Scientist: The target is the bacterial antitoxin HigA-2, with this sequence: MKKTTLRQIEELCLPPRREFAPAEIKRIRTANNLSQAVFARYLCVGASTVQQWEQGHKKPAGAASRLLDVIDRKGLQALT

The starting binder is an antibody Fv: VH: QVQLQESGPGLVKPSETLSLTCTVSGFSIKFGGWHWVRQAPGKGLEWLGVIYGNGDTDYNTPFTSRLTISVDTSKNQFSLKLSSVTAADTAVYYCAREITSYVDHWGQGTLVTVSS VL: EIVLTQSPDFQSVTPKEKVTITCRASQSVNDNLHWYQQKPDQSPKLLIKHASTLESGIPSRFSGSGSGTDFTLTINSLEAEDAATYYCQQLATPPVTFGQGTKLEIK

Co-folded model of the target and the binder:
């Protein structure tokens, strides 16, 4: 490994990005008994962002994607 | 500990409605997803549908016209009704809890036989 | 709908052998693939969650691997009590689907 770009090194160090379908996001929220507004607060995003995710108009990215994965795999208590 | 218990008639006549109830103890039904899964004798597992505490449902496509799943959060119970049954609906019926994207607890199952 | 295809459908095995069961998904489920064991006249029992995480109380001879579309359940030294039917299951995208099952018998 003589030459690896900084971007390539970063990708090796980070876990693969998880993608979420709209139905998947809604399931995570409803299984935790949350409104879209309260869910948004846990994810540190706007309520309209959660609405757009569930409508398929936007996809979760960055920190929100990681938090969704944590909630899905470990439950809400992992954030509190 | 969380326990799920199916109850209902074990024998149903053709064309009638199969009705089952799952009683949940040790956990609030307002959280998680609440599934019905069945298994015909000698066959694999077949997912029927899910209900969440807020009443949202999702049904497997073949059952959308015949299946109703309901929840009663005050009794901590959820129920299944399958209309117009035939011998093909003879199976062991399981209720199950979904937490964190997998089913972690199953009821012991109840055999329902559809027979004249 | 995500179709899960297990292989083999049936296997006759000798105690202490290593057993491998595969599950292939028709489209990616990331690591949202779970394994269940079902003994005759019993409810299914969770073995492996999220492709590779062993459920509490399950013997360490069981392990799981894979992500995306190709998954494997391994029993490293088969015990007589492991005779059962094994199912993979995904809950990533509705509808929930199960593999068709793999029946293990003891020779």
């Amino acid at each position: 490994m003589k030459k690896t770009t900084l971007r390539q090194i970063e990708e090796l160090c980070l876990p693969p990005r998880r993608e979420f379908a709209p139905a998947e996001i809604k399931r995570i929220r409803t299984a935790n008994n949350l409104s879209q507004a309260v869910f948004a607060r846990y994810l540190c995003v706007g309520a309209s962002t959660v609405q757009q995710w569930e409508q398929g108009h936007k996809k979760p990215a960055g920190a929100a994607s990681r938090l969704l994965d944590v909630i899905d795999r470990k439950g809400l208590q992992a954030l509190t | 500990q969380v326990q799920l218990q199916e109850s209902g008639p074990g024998l149903v006549k053709p064309s009638e409605t199969l009705s089952l109830t799952c009683t949940v103890s040790g956990f609030s039904i307002k959280f998680g997803g609440w599934h019905w899964v069945r298994q015909a004798p000698g066959k694999g597992l077949e997912w029927l549908g899910v209900i969440y505490g807020n009443g949202d449902t999702d049904y497997n496509t073949p059952f959308t016209s015949r299946l109703t799943i309901s929840v009663d959060t005050s009794k901590n119970q959820f129920s299944l009704k399958l209309s117009s049954v035939t011998a093909a609906d003879t199976a062991v019926y399981y209720c199950a809890r979904e937490i964190t994207s997998y089913v972690d607890h199953w009821g012991q199952g109840t055999l329902v036989t559809v027979s004249s | 709908e995500i179709v899960l295809t297990q292989s083999p459908d049936f296997q006759s095995v000798t105690p202490k052998e290593k057993v491998t069961i595969t599950c292939r998904a028709s489209q990616s489920v990331n690591d949202n693939l779970h394994w269940y064991q079902q003994k005759p006249d019993q409810s299914p029992k969770l073995l492996i969650k999220h492709a590779s995480t062993l459920e509490s109380g399950i013997p360490s001879r069981f392990s799981g691997s894979g992500s995306g579309t190709d998954f494997t359940l391994t029993i490293n030294s088969l015990e007589a009590e492991d005779a059962a039917t094994y199912y993979c299951q995904q809950l990533a995208t509705p509808p929930v689907t199960f593999g068709q099952g793999t029946k293990l018998e003891i020779k």

Where do they meet?

Colleague: On the heavy chain, VH Phe31, Gly32 and Tyr52 cover the target between Arg27 and Asn33. VH Glu98 forms a salt bridge with target Arg27, and VH Ser101 hydrogen-bonds to target Arg27 and Asp72. On the light chain, VL Asp31 and His50 meet target Arg73. Numbering is sequential along each chain. None of these binders has been made or tested; structures and outcomes alike are computed.

Scientist: In which direction do VH T100L and VL N32S together push binding?

Colleague: Nowhere; predicted binding stays put. VH Thr100 rests against target Arg73 and Lys74, while leucine keeps only Lys74. VL Asn32 merely grazes the target, as does serine. Neither substitution is kept.

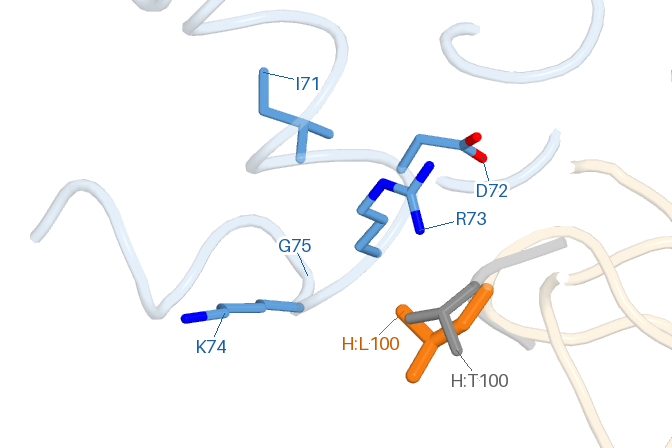
VH T100L near target Arg73 and Lys74, with the old side chain gray, the new one orange and target residues blue. Here and below, any dashes link polar atoms that lie close in one sampled model; the description keeps to bonds found in a majority of the models.

Scientist: Tighter or looser binding after VL N32M?

Colleague: Neither, really, by the prediction. Methionine settles against target Arg18, which asparagine only brushes, but VH Ser101 loses its hydrogen bonds to target Arg27 and Asp72. Gain and loss may cancel, and the start remains the running best.

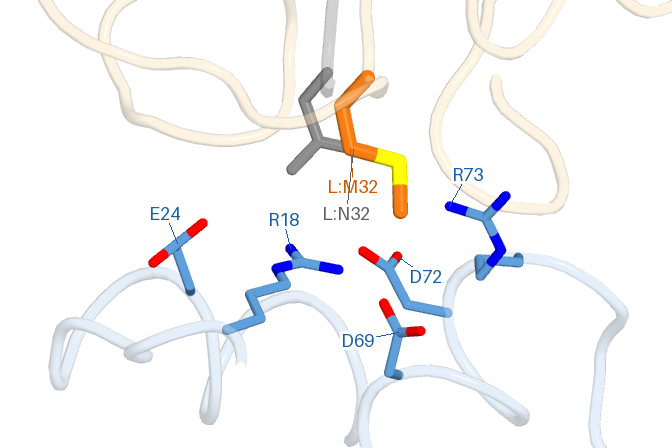
VL N32M with target Arg18, Glu24 and Asp72.

Scientist: Does the variant with VH S101E and VL D31Y hold on to the target more tightly?

Colleague: Seemingly not; its predicted grip loosens greatly. The pair replaces a hydrogen-bonding serine and the aspartate paired with target Arg73. Glutamate might be repelled by target Glu24 and Asp72, but there is no reliable bound structure, and neither substitution can be blamed alone.

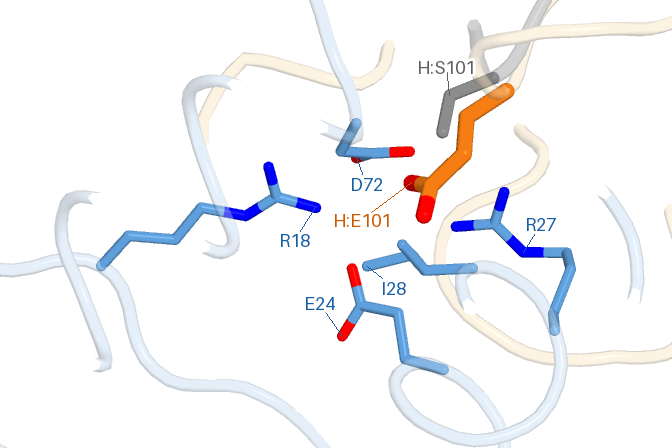
VH S101E laid onto the earlier pose, with target Glu24, Arg27 and Asp72.

Scientist: How does VH G32P with VH Y52E stack up against the running best on binding?

Colleague: Far behind it, as modelled. VH Gly32 makes a backbone-to-backbone hydrogen bond with target Ala31, and VH Tyr52 lies against target Arg27, Thr30 and Ala31. Proline restricts the backbone and lacks an amide hydrogen, while glutamate trades a ring for a charge. Either could hurt, though the new contacts are uncertain.

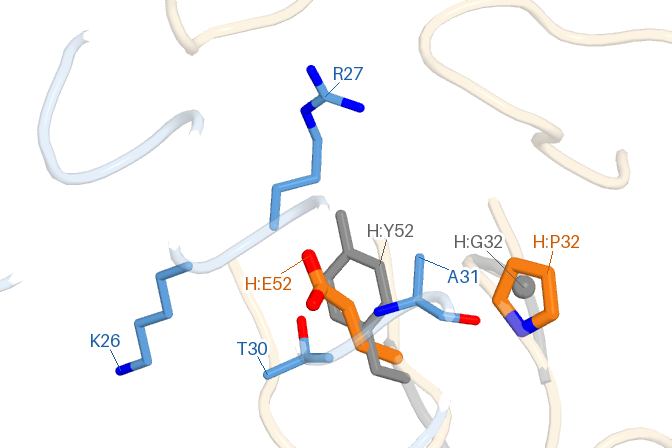
VH G32P and Y52E laid onto the earlier pose, with target Arg27, Thr30 and Ala31.

Scientist: Is binding to the target worse or better with VH G32Y?

Colleague: Worse, in the prediction, and the variant cannot be placed with confidence. Having no side chain may be what lets glycine bring its backbone up to target Ala31.

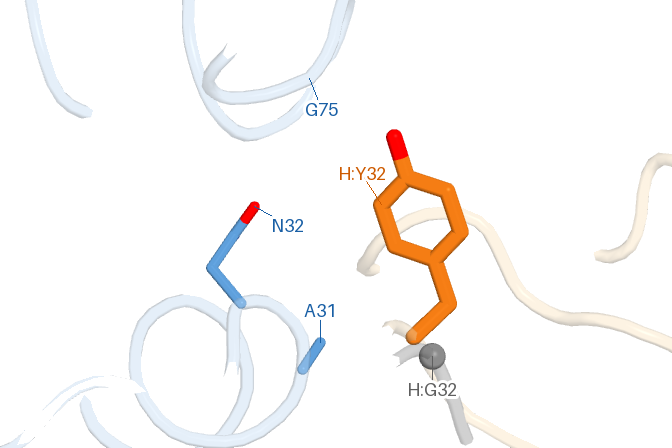
VH G32Y with target Ala31, Asn32 and Gly75.

Scientist: In which direction does VH G32R push binding?

Colleague: Downward, as computed, again without a dependable structure. Arginine is more flexible than tyrosine, but it probably also obstructs that close approach to target Ala31.

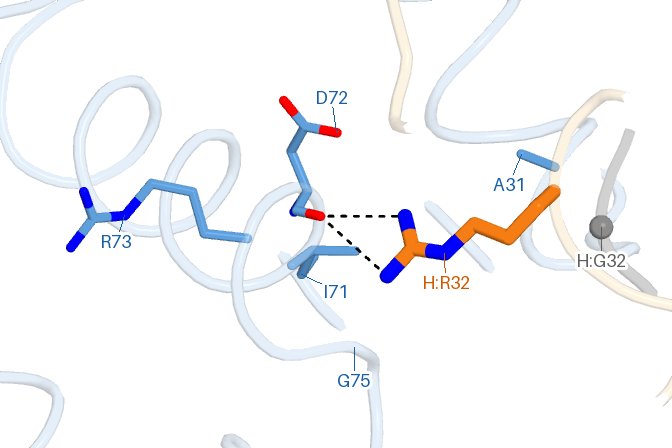
VH G32R with target Ala31, Asp72 and Arg73.

Scientist: Tighter or looser after VH N54T with VH S101N?

Colleague: Tighter, the prediction says, so this becomes the running best. VH Asn54 skims target Thr30, whereas threonine sits against both Thr30 and Asn33. VH Asn101 exchanges serine's hydrogen bonds for one to the backbone of target Glu24, and nestles against Glu24 and Arg27. VH Tyr52 also gains a hydrogen bond to target Arg27, and VH Thr100 trades target Lys74 for Asp72, although VL Asp31 now lies near the like-charged target Glu24. A closer fit may explain the gain, but the credit cannot be divided.

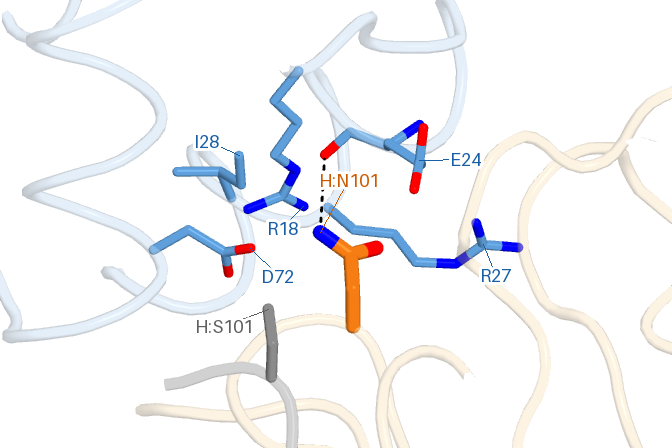
VH S101N with target Glu24, Arg27 and Asp72.

Scientist: Does the VH G32M variant hold on more tightly?

Colleague: Seemingly not; its modelled grip is much looser, and no trustworthy arrangement emerges. Methionine is uncharged and unbranched, which suggests that bulk itself disturbs the backbone contact with target Ala31.

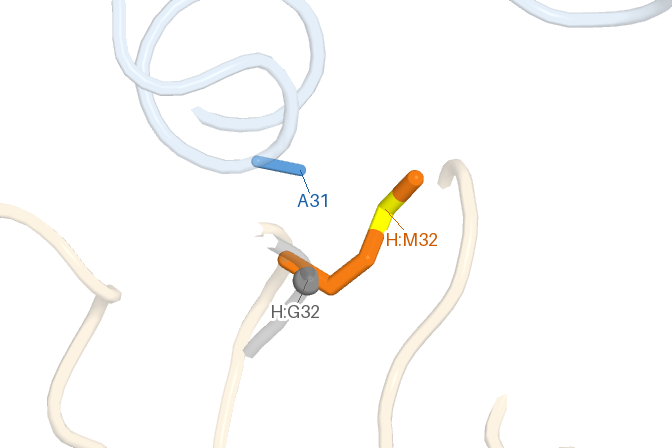
VH G32M laid onto the earlier pose, with target Ala31.

Scientist: How does VL N30Y stack up against the running best?

Colleague: Ahead of it on predicted binding, and it carries forward. Asparagine only brushes target Glu19, Phe20, Ala21 and Glu24. Tyrosine lies against Glu19 and Ala21, so its broad ring seems to cover a target loop that the shorter side chain hardly reaches.

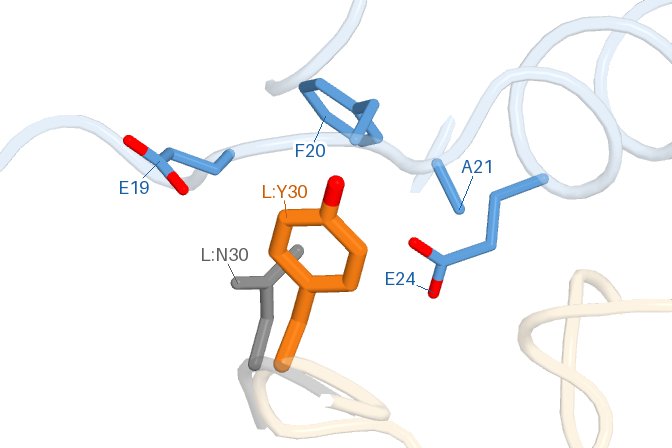
VL N30Y with target Glu19, Phe20 and Ala21.

Scientist: Is binding worse or better with VL N32K?

Colleague: Worse, as predicted. In the running best, VL Asn32 now hydrogen-bonds to target Glu24. Lysine instead forms a salt bridge with target Asp69, but brings its positive charge near target Arg18 and Arg73. VH Thr100 and Asn101 also lose their hydrogen bonds to the target backbone. Those costs apparently outweigh the new bridge.

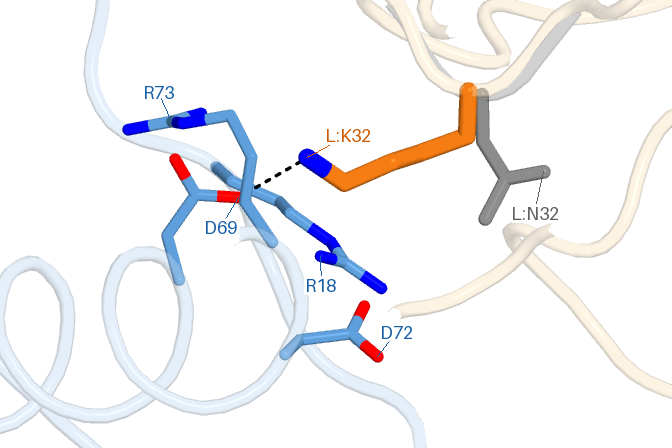
VL N32K with target Arg18, Asp69 and Arg73, the old binder laid onto the new pose.

Scientist: In which direction do VH Y52S and VH N101K push binding?

Colleague: Sharply downward, by the computation. Serine removes the ring covering target Arg27, Thr30 and Ala31, and lysine replaces the asparagine fitted against target Glu24 and Arg27. Lost packing, crowding or repulsion could each contribute, but the variant's placement is too uncertain to tell.

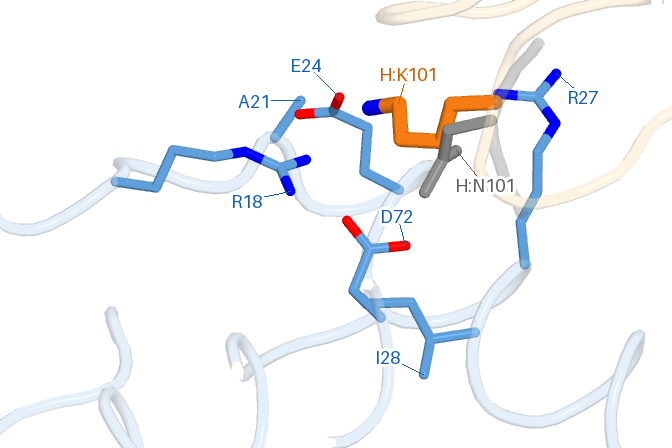
VH N101K laid onto the earlier pose, with target Glu24, Arg27 and Asp72.

Scientist: Tighter or looser after VH N101W alone?

Colleague: Much looser is the prediction, with no clear bound arrangement. Tryptophan is probably too large for the space where asparagine reaches the backbone of target Glu24.

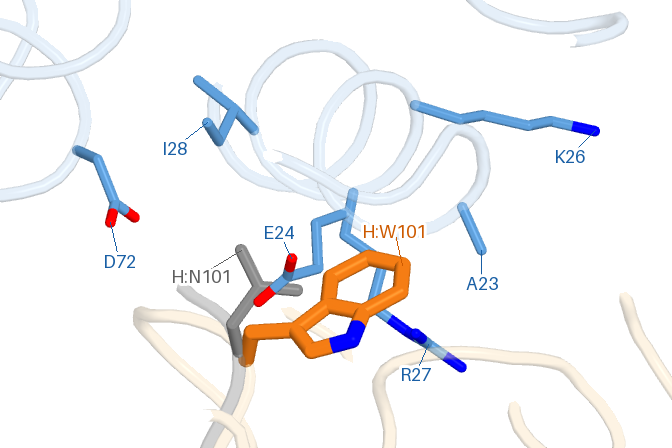
VH N101W laid onto the earlier pose, with target Glu24, Arg27 and Ile28.

Scientist: Does the variant with VH Y52T and VL N32K hold on more tightly?

Colleague: Seemingly not; its computed grip weakens greatly. Threonine hydrogen-bonds to target Thr30 but gives up tyrosine's contact with Arg27. Lysine forms a salt bridge with target Glu24, yet again sits near the positive Arg18. The binder shifts, and VH Thr100 and Asn101 lose their bonds to the target backbone. That loss accompanies both rounds with VL Lys32, though threonine's share here is unresolved.

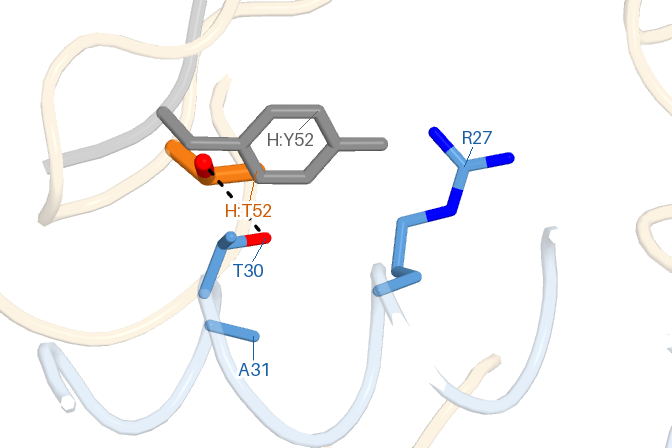
VH Y52T with target Arg27, Thr30 and Ala31.

Scientist: How does VL D31I stack up against the running best?

Colleague: Ahead of it in modelled binding, so it is kept. By now VL Asp31 pairs with target Arg18 but also lies near the negative Glu24. Isoleucine leans against Arg18 without any charge, plausibly keeping contact while relieving repulsion. VL His50 gains a hydrogen bond to target Asp72, VL Tyr30 reaches target Phe20 and VL Ala92 meets target Glu24, while VH Tyr52 leaves target Arg27.

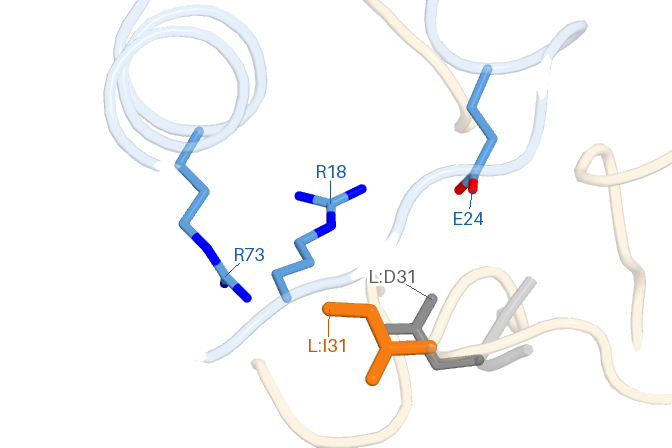
VL D31I with target Arg18, Glu24 and Arg73.

Scientist: Is binding worse or better with VH D56L?

Colleague: It is expected to be far worse. VH Asp56 forms a salt bridge with target Lys26 and touches Thr30. Leucine cannot make that bridge and may suit this polar spot poorly, but without a reliable structure the cause stays open.

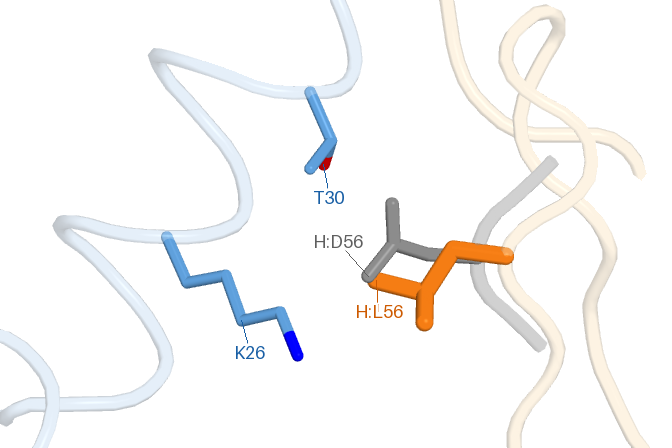
VH D56L laid onto the earlier pose, with target Lys26 and Thr30.

Scientist: In which direction do VH T54N and VH E98Q push binding?

Colleague: Upward, in the prediction, giving a new running best. The restored VH Asn54 has no steady target contact, and VH Gln98 rests against target Arg27 in place of glutamate's salt bridge. VH Asn101 gains a backbone hydrogen bond to target Asp72. Meanwhile, VH Tyr52 leaves target Ala31, VL Ala92 leaves target Glu24, and VH Asp56 loses its bridge to target Lys26, which therefore seems dispensable. The contacts do not readily explain this gain, and neither substitution is isolated.

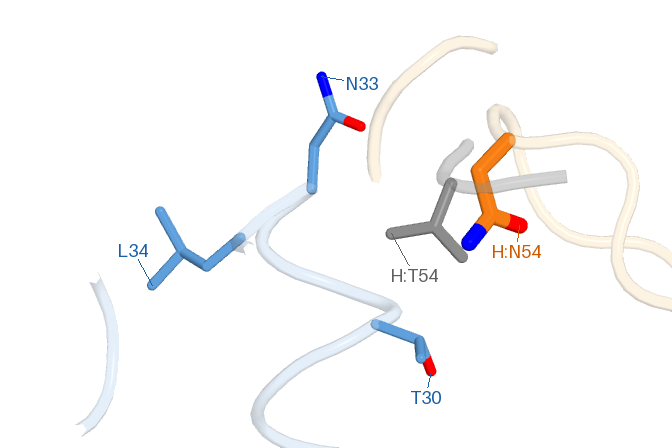
VH T54N with target Thr30, Asn33 and Leu34.

Scientist: Tighter or looser after VH G32I?

Colleague: Far looser, as modelled. The backbone bond to target Ala31 disappears and the binder shifts, leaving isoleucine grazing target Asp72 and Arg73. VH Phe31 loses target Asn32 and Asn33, and VH Tyr52 loses target Thr30. New contacts from VH Thr100 and Asn101 apparently cannot compensate.

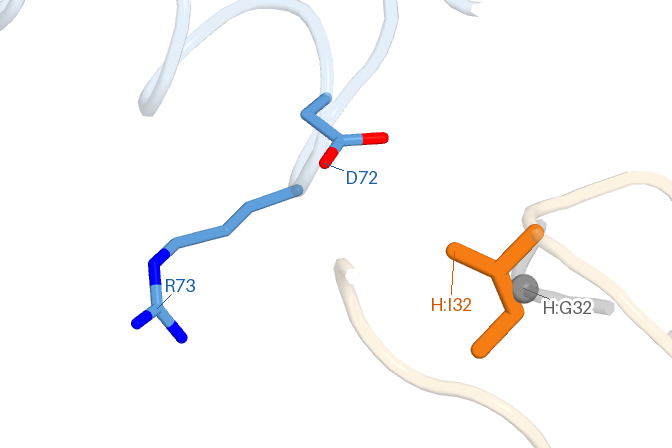
VH G32I with target Asp72 and Arg73, the old binder laid onto the new pose.

Scientist: Which design is best overall?

Colleague: The one carrying VH E98Q and S101N with VL N30Y and D31I. It is predicted to bind far better than the start, with a confidently modelled interface: VH: QVQLQESGPGLVKPSETLSLTCTVSGFSIKFGGWHWVRQAPGKGLEWLGVIYGNGDTDYNTPFTSRLTISVDTSKNQFSLKLSSVTAADTAVYYCARQITNYVDHWGQGTLVTVSS VL: EIVLTQSPDFQSVTPKEKVTITCRASQSVYINLHWYQQKPDQSPKLLIKHASTLESGIPSRFSGSGSGTDFTLTINSLEAEDAATYYCQQLATPPVTFGQGTKLEIK

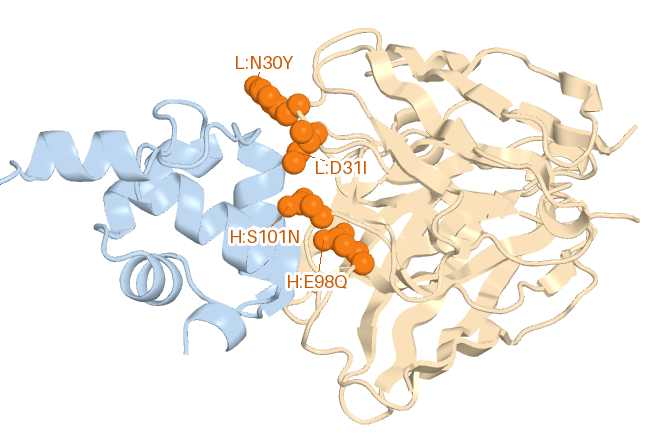
The final complex, with the target pale blue, the binder pale orange and side chains that differ from the start as orange spheres.

Scientist: So what does this target want from a binder?

Colleague: The predictions favor compact, neutral, polar side chains at the center. VH Asn101 engages target Glu24, Arg27 and Asp72, supported by VH Thr100 on Asp72 and VH Gln98 on Arg27, although the gains with VH Asn101 and Gln98 each come with a second substitution. They also favor glycine at VH 32 for the backbone bond to target Ala31, with aromatic VH Phe31 and Tyr52 nearby, and aspartate over leucine at VH 56.

On the light chain, they favor an aromatic ring at VL 30 against target Glu19 and Ala21, and a hydrophobic side chain at VL 31 against target Arg18. VL Asn32 and His50 supply hydrogen bonds to target Glu24 and Asp72, respectively.

They disfavor replacing VH Gly32, adding bulk at VH 101 and putting lysine at VL 32. Charge at VH 101 and loss of the VH Tyr52 ring look unfavorable too, but appear only in paired substitutions. Where the target's positive and negative residues lie close together, neutral packing and hydrogen bonds tend to fare better in these predictions than a salt bridge that brings a like charge close.